# Shaping a nanobody against a PqqD family protein

The target is a PqqD family protein from Halobacteriovorax: MSELQINEGLKLQKCDDVVSRKNANDIIVLMKMDDSSSFFKINGVAAEVWDLLSDGKSVKEVLDQLEGEYNVTREVLLGDVSKLITQLVDKNLAVTA

The starting nanobody, numbered sequentially like the target: EVQLLESGGGLVQAGDSLRLSCAASGRTSGIFMAGWFRQAPGKEREFVAAITSVLGFTYYADSVKGRFTISRDNAKNTVYLQMNSLKPEDTAIYYCAATTNVTIFGGLPEEKVNYWGQGTQVTVSS

Co-folded model of the target and the binder:
């Protein structure tokens, strides 16, 4: 797997071969058009983060918007957002831009 | 300076459900992941489940997947473990655990735990 360096300037773009949809429970499902056997579910705050990143926001802008909504340090927030980004990139669902 | 208080343990029959709660107090803003470990008599403490503080990524031991669900209520600083389809082998002291170590990969290894609760007994009779 390629090693991903995550910094606050990072932006993300959904891969062109990935389908995104939101189901009735506001869960976002990502899966590759050619591989319906695996998919990635995103809900709750993670769905909010995905929406912001998909809209072209940088990691910094995501953290700035979410900071203060949760009683956590910025380091904890960045760590959790970084887990999401790493999973998306590792599964070839998104690329850094 | 973080205190973890478990509740909800007890004696139940095989096949029953039980919900554990873990309330965190003190300086909780640095908690990255929280979850549950358990220790059966004569056995090593083992990982059960964990959840990240904001985005809610969950991790489960294979032995509980499909039967246990971890969740959180950030407003109450409380983590829950819903235990369904309980078996006698689920009998153990269940410990709430929390880490302040930010890790991008993996779940909650025991060596990364910074805070432990005192434990709550769950007994499942056949």
């Amino acid at each position: 797997m390629s090693e991903l360096q995550i910094n606050e300037g990072l932006k993300l773009q959904k891969c062109d071969d990935v389908v995104s949809r939101k189901n009735a429970n506001d869960i976002i499902v990502l899966m590759k058009m050619d591989d319906s056997s695996s998919f990635f579910k995103i809900n709750g705050v993670a769905a909010e983060v995905w929406d912001l990143l998909s809209d072209g926001k940088s990691v910094k802008e995501v953290l700035d918007q979410l900071e203060g909504e949760y009683n956590v340090t910025r380091e904890v927030l960045l760590g959790d957002v970084s887990k999401l980004i790493t999973q998306l990139v590792d599964k070839n669902l998104a690329v850094t831009a | 300076e973080v205190q973890l208080l478990e509740s909800g343990g007890g004696l139940v029959q095989a096949g029953d459900s039980l919900r554990l709660s873990c309330a965190a107090s003190g300086r909780t803003s640095g908690i990255f992941m929280a979850g549950w470990f358990r220790q059966a008599p004569g056995k090593e403490r083992e990982f059960v489940a964990a959840i990240t503080s904001v985005l809610g990524f969950t991790y489960y031991a294979d032995s509980v997947k499909g039967r246990f669900t971890i969740s959180r209520d950030n407003a109450k600083n409380t983590v829950y473990l819903q235990m369904n389809s309980l078996k006698p082998e689920d009998t153990a002291i269940y410990y709430c655990a929390a880490t302040t170590n930010v890790t991008i990969f993996g779940g909650l290894p025991e060596e990364k735990v910074n805070y432990w609760g005192q434990g709550t007994q769950v007994t499942v009779s056949s």

All structures and effects described here are computational predictions, and none has been measured.

## The CDR2 loop

The first design combines S53D and V54A in the binder's CDR2 and is predicted to weaken binding sharply. In the starting nanobody, which serves as the template, V54 rests against the target's V45, Y70, V72 and L77, while S53 lies just within reach of the target's D80. The variant has no reliable bound pose. Alanine would leave a hydrophobic patch underfilled, and aspartate would bring negative charge near D80, so either change could be responsible.

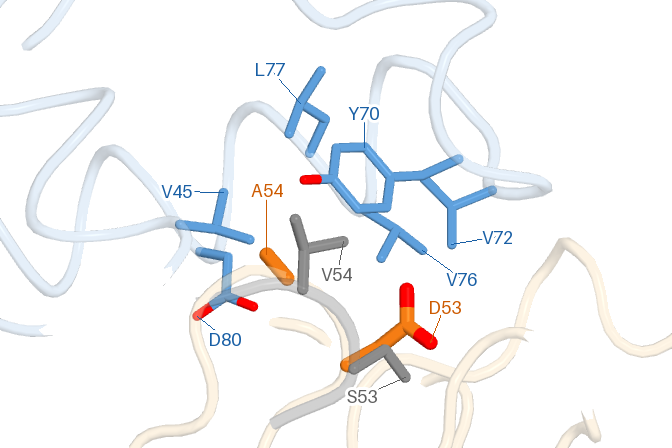
S53D and V54A laid onto the template's pose near target V45, Y70, V72, L77 and D80, with old side chains gray, new ones orange and target residues blue. Only one of the repeated predictions is pictured each time, with dashes for its possible hydrogen bonds; the text follows the consensus of the predictions, so the two can differ.

L55F is also predicted to weaken binding, though less severely. The binder's L55 sits among the target's A46, D80, V81 and L84, and its backbone hydrogen-bonds to D80. Phenylalanine keeps these contacts and reaches the target's V45 and V49 too, while packing against D80 shifts from the binder's T52 to V54. Touching more residues need not mean fitting better: the rigid ring may nudge the loop out of its preferred position.

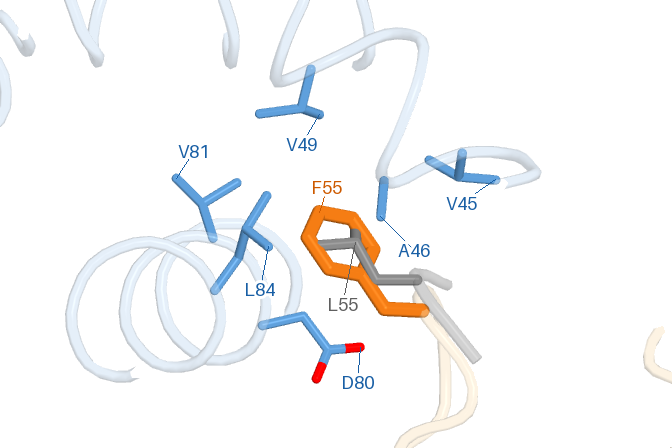
L55F among target V45, A46, V49, D80, V81 and L84.

## CDR1 and CDR3 along the target helix

Pairing F32E in CDR1 with V102P in CDR3 brings a large drop in predicted binding. The binder's F32 lies across the target's V76, G79, D80 and K83, and V102 leans on the target's E75 and V76. With both replaced, the nanobody cannot be placed with confidence. Glutamate puts a charge beside D80 and proline constrains the CDR3 backbone, but their effects cannot be separated here.

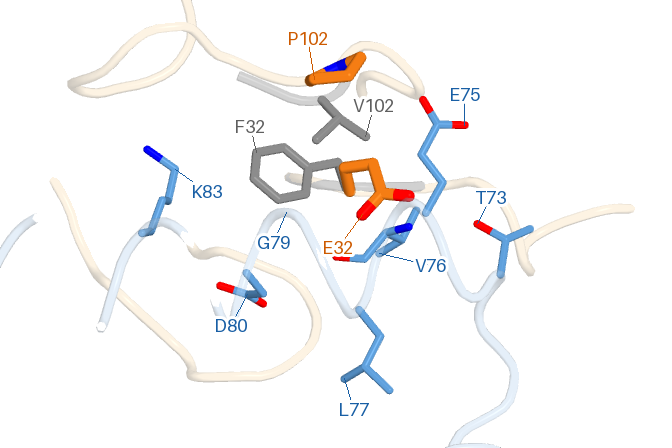
F32E and V102P laid onto the template's pose beside target E75, V76, G79, D80 and K83.

F32L alone is predicted to weaken binding greatly. No dependable pose remains, even though leucine is hydrophobic. The target's G79 has no side chain and so leaves a flat stretch of helix, which a broad phenyl ring probably covers better than a branched chain can.

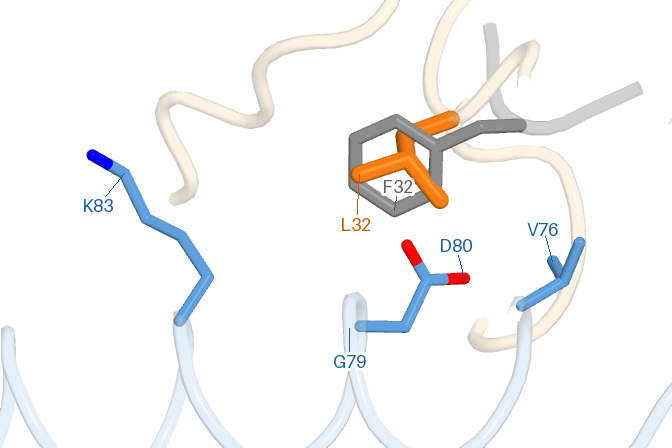
F32L next to target V76, G79, D80 and K83.

With F32I and I104H together, predicted binding again falls far below the template's. The binder's I104, in CDR3, normally makes a backbone hydrogen bond to the target's K83, but this variant's pose is too uncertain to show whether it survives. Losing the ring at position 32 could be explanation enough, so little can be concluded about the histidine.

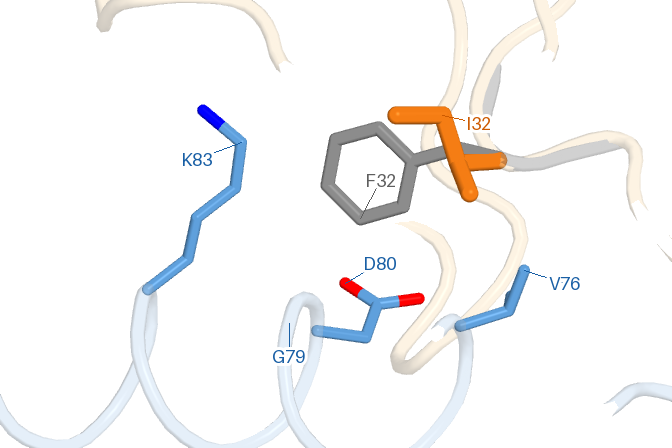
F32I laid onto the template's pose near target V76, G79, D80 and K83.

The CDR3 change F105N is predicted to strengthen binding. The binder's F105 packs against the target's T86, whereas asparagine only brushes K83 and T86. Meanwhile the neighboring binder residue I104 gains contact with the target's G79. A plausible reading is that removing a bulky ring lets the loop settle closer to the helix. This design becomes the template.

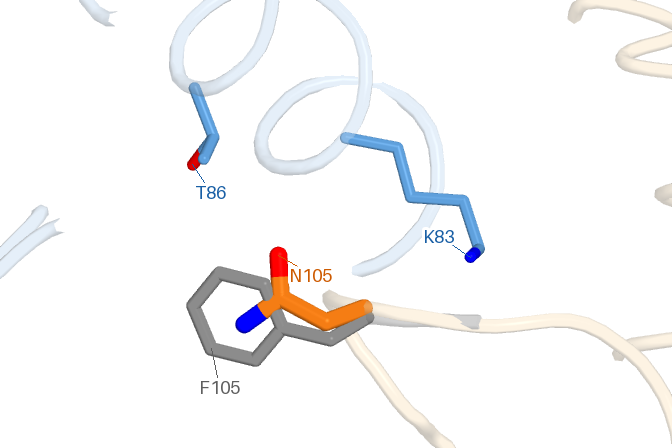
F105N beside target K83 and T86.

Adding F32H and N105E is predicted to weaken binding substantially. Histidine still touches the target's V76 and forms a hydrogen bond to D80, but it gives up the packing on G79 and K83. Glutamate at binder position 105 finds no lasting partner. CDR2 loosens as well, with T52, V54 and L55 losing their packing on the target's D80, Y70 and V81, respectively. The new hydrogen bond apparently cannot repay these losses, whichever change causes them.

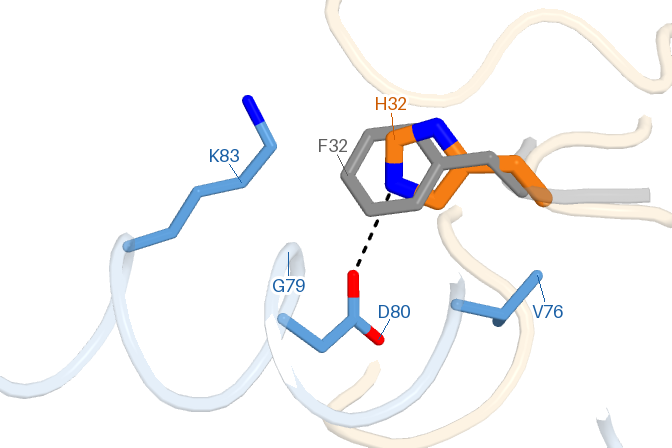
F32H against target V76, G79, D80 and K83.

## CDR2 around the target's D80 and L84

L55K with G56S causes a steep loss of predicted binding. The binder's G56 only grazes the target's D80, while L55 occupies a largely nonpolar pocket. The variant yields no trustworthy pose. Burying lysine's charge there would be costly, and replacing glycine may also restrict how the loop turns.

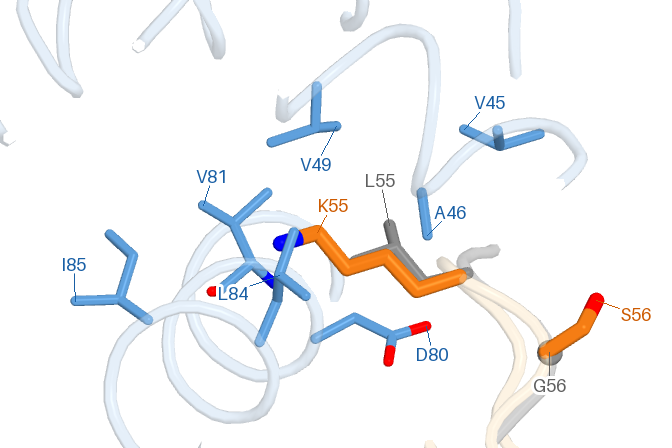
L55K and G56S laid onto the template's pose near target A46, V49, D80, V81 and L84.

T28V and F57L together are predicted to strengthen binding. In CDR1, valine at 28 makes the same faint contact with the target's N71 that threonine does. In CDR2, leucine at 57 keeps the packing on the target's K83 and L84 but no longer reaches Q87, which now hydrogen-bonds to the binder's Y59. The binder's I104 loses its contact with G79. The smaller side chain may leave room for the new bond, although neither change is tested alone. Both pass into the template.

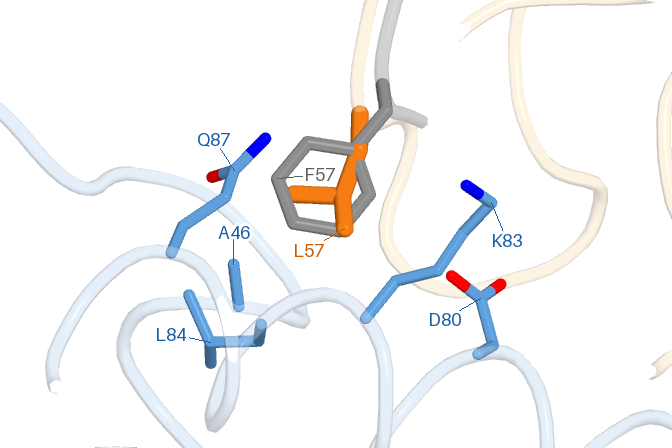
F57L near target K83, L84 and Q87.

Predicted binding weakens drastically with T52R and L57D. The binder's T52 hydrogen-bonds to the target's D80 and fits against D80 and K83, while L57 covers K83 and L84. Opposite charges might seem a good match for D80 and K83, yet no confident complex emerges. Arginine is probably too long for the space threonine fills, and aspartate is a poor partner for L84; either could be enough.

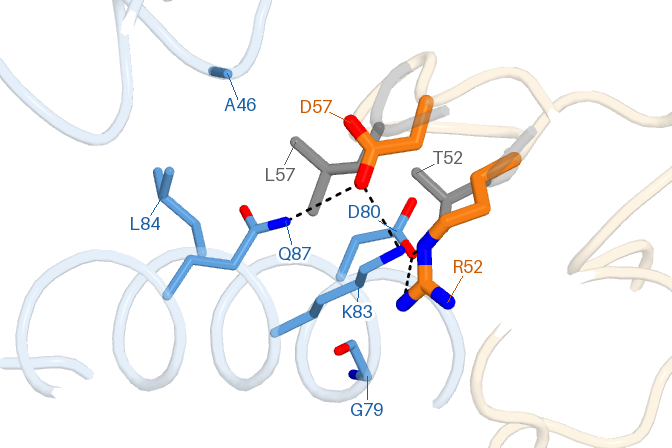
T52R and L57D around target D80, K83 and L84.

## CDR1 beside the target's loop

G30S and I31L leave predicted binding essentially unchanged. Before and after, binder position 30 only skims the target's T73 and V76, and position 31 skims V76. Such glancing contacts seem to offer little to gain or lose, and the template stays as it is.

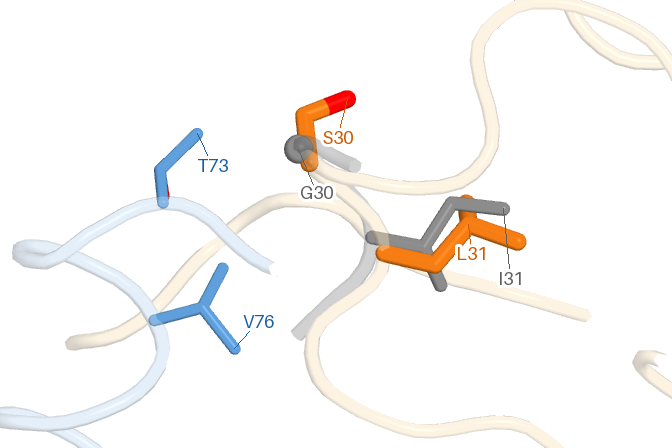
G30S and I31L near target T73 and V76.

S29A likewise makes no appreciable difference to predicted binding and is not adopted. Like serine, alanine lies against the target's N71 and V72 and forms a backbone-to-backbone hydrogen bond with T73. That bond needs no side-chain atoms, which likely explains why the hydroxyl is dispensable.

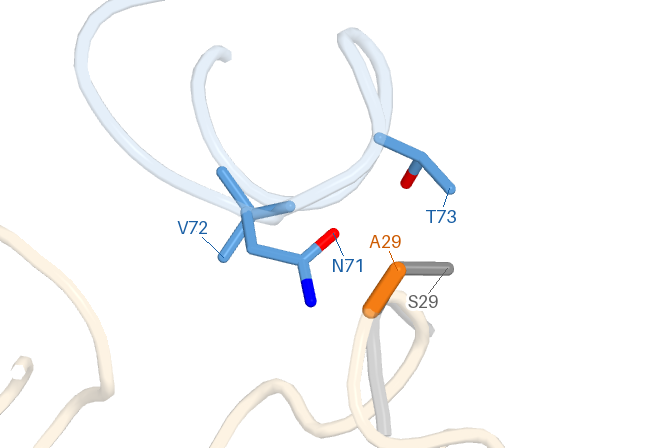
S29A alongside target N71, V72 and T73.

## The hydrophobic contacts of CDR2

L55W is predicted to weaken binding severely. In the current template, the binder's L55 touches the target's V49 as well as A46, D80, V81 and L84. Tryptophan leaves the pose unresolved. Taken with the milder penalty for phenylalanine, this suggests a pocket with little room for anything larger than leucine.

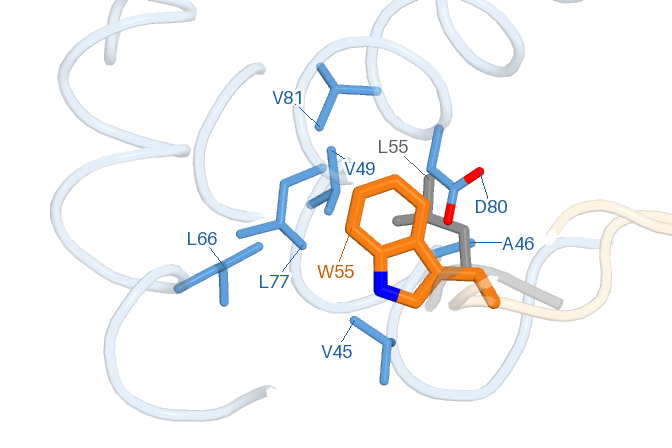
L55W near target V45, A46, V49, L77, D80 and V81.

A design carrying F32M and L55R is also expected to bind far more weakly. It removes the binder's ring from the target's G79 and its leucine from the pocket beside V81, and no credible pose results. Methionine lacks the ring's flat face, and arginine is both long and charged, so the loss cannot be assigned to just one.

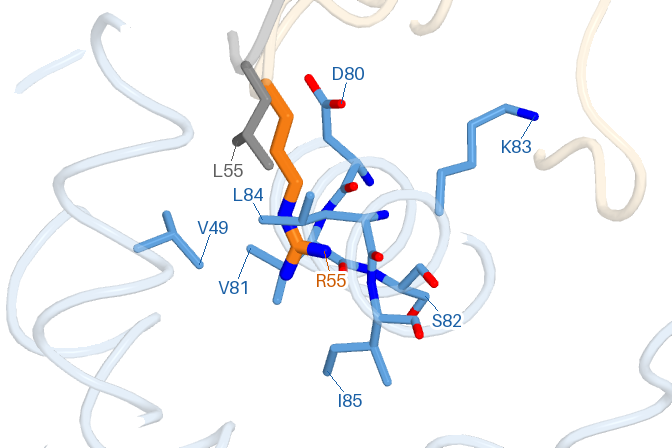
L55R laid onto the template's pose among target V49, D80, V81 and L84.

L57I holds predicted binding about level. Isoleucine covers the target's K83 and L84 just as leucine does. The binder's Y59 loses its hydrogen bond to Q87, while V54 and I104 pick up contacts with the target's V45 and G79. These shifts may offset one another, and the template keeps L57.

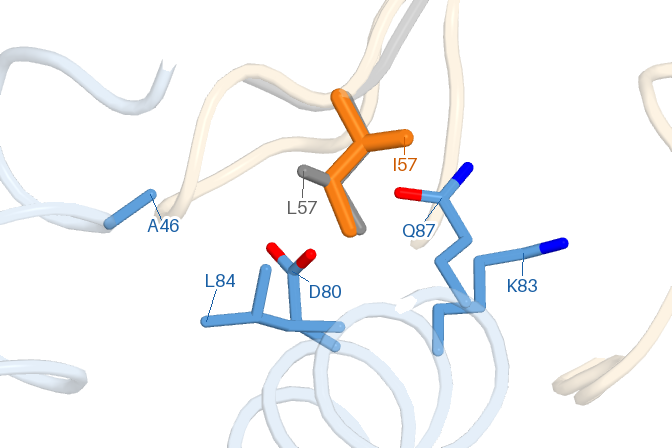
L57I beside target K83, L84 and Q87.

On its own, L55K is predicted to weaken binding heavily. The nanobody again has no well-defined pose, showing that this change is damaging even without G56S. The target's D80 is close by, but any attraction to it probably cannot compensate for placing a charge among A46, V49, V81 and L84.

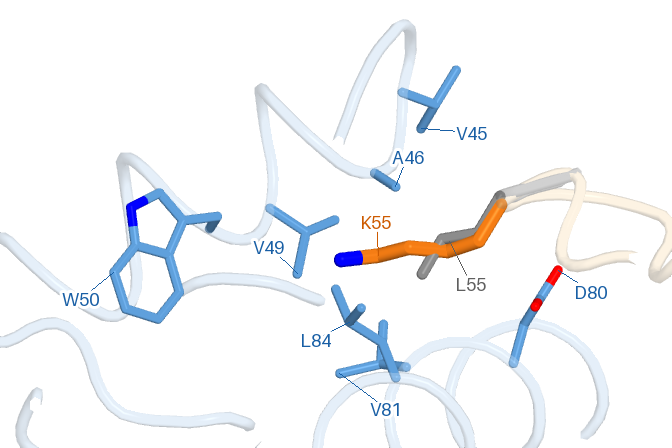
L55K laid onto the template's pose among target A46, V49, D80, V81 and L84.

## The edges of the interface

Combining S29Q with L57I has little effect on predicted binding, so neither is kept. Glutamine preserves the packing on the target's N71 and V72 and the backbone bond to T73. As with L57I alone, the binder's Y59 releases Q87 and I104 meets G79. Position 29 appears to accept neutral side chains of quite different lengths.

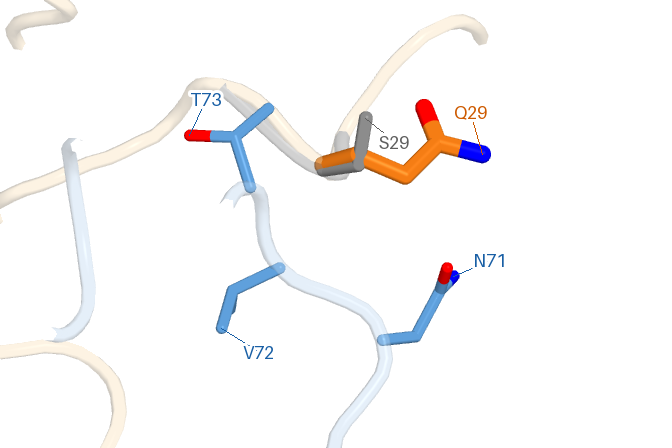
S29Q alongside target N71, V72 and T73.

S29D with G106H is predicted to weaken binding. Aspartate retains the contacts that serine makes with the target's N71, V72 and T73. In CDR3, the binder's G106 makes a backbone hydrogen bond to the target's K83, but histidine only grazes K83 and M1, and the backbone of the binder's N105 takes up a bond to K83 instead. This rearrangement may be the cost, though a penalty from the new negative charge cannot be excluded.

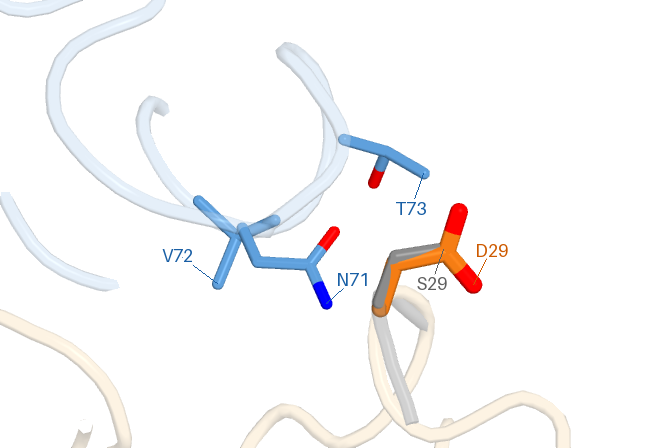
S29D alongside target N71, V72 and T73.

Y59T and T103I together are predicted to strengthen binding. Shortening the binder's Y59 gives up its packing on the target's K83 and its hydrogen bond to Q87. Binder position 103, which has no stable contact as threonine, gains a backbone hydrogen bond to K83 as isoleucine. The binder's V102 now packs on G79 and I104 on K83, while F32 loses touch with K83. CDR3 seems to draw closer to the helix, though either change could allow this. Both are carried forward.

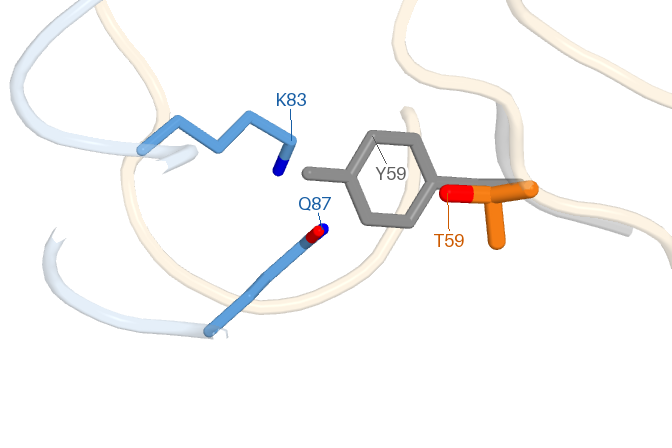
Y59T near target K83 and Q87.

## What the target wants from a binder

The best design overall carries T28V, F57L, Y59T, T103I and F105N. Its modelled interface is confident, and it is predicted to bind much more strongly than the starting nanobody.

Its sequence is: EVQLLESGGGLVQAGDSLRLSCAASGRVSGIFMAGWFRQAPGKEREFVAAITSVLGLTTYADSVKGRFTISRDNAKNTVYLQMNSLKPEDTAIYYCAATTNVIINGGLPEEKVNYWGQGTQVTVSS

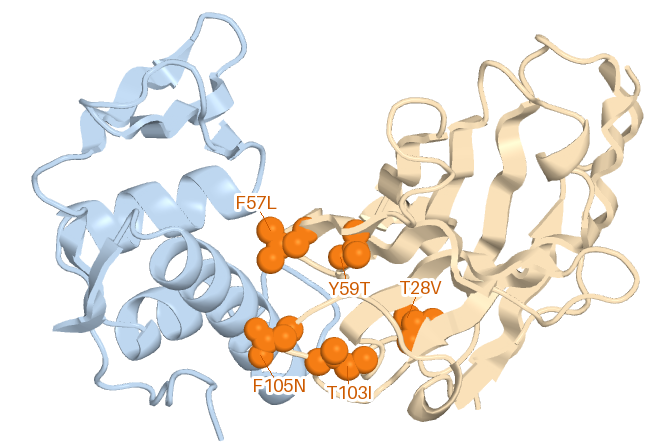
The whole final complex, with the target pale blue, the binder pale orange and the side chains that differ from the start as orange spheres.

The predictions favor a binder organized around the target's D80 and K83. D80 takes hydrogen bonds from the binder's T52 and the backbones of V54 and L55. K83 bonds to the CDR3 backbone at I103, I104 and G106, while I104 packs along the target's G79, S82, K83 and T86. Keeping a small polar residue at binder position 52 and glycine at 106 looks prudent, although each is altered only alongside another change.

Around these bonds, the predictions favor hydrophobic side chains of closely matched shape. Binder position 55 wants leucine for the pocket lined by the target's A46, V49, V81 and L84, and position 32 wants phenylalanine over G79 and D80. Valine at binder position 54 appears suited to the target's Y70, V72 and L77, and either leucine or isoleucine serves at 57. At the edges, binder position 29 holds the target's T73 through its backbone and accepts serine, alanine or glutamine, while 105 does better with asparagine than phenylalanine.

The changes to avoid are replacing the binder's F32 and putting a larger ring or a charge at position 55. Every design that adds a charged residue is predicted to bind more weakly, though only L55K tests one alone. Gains come instead in designs that trim aromatic side chains at the rim and leave the core residues intact.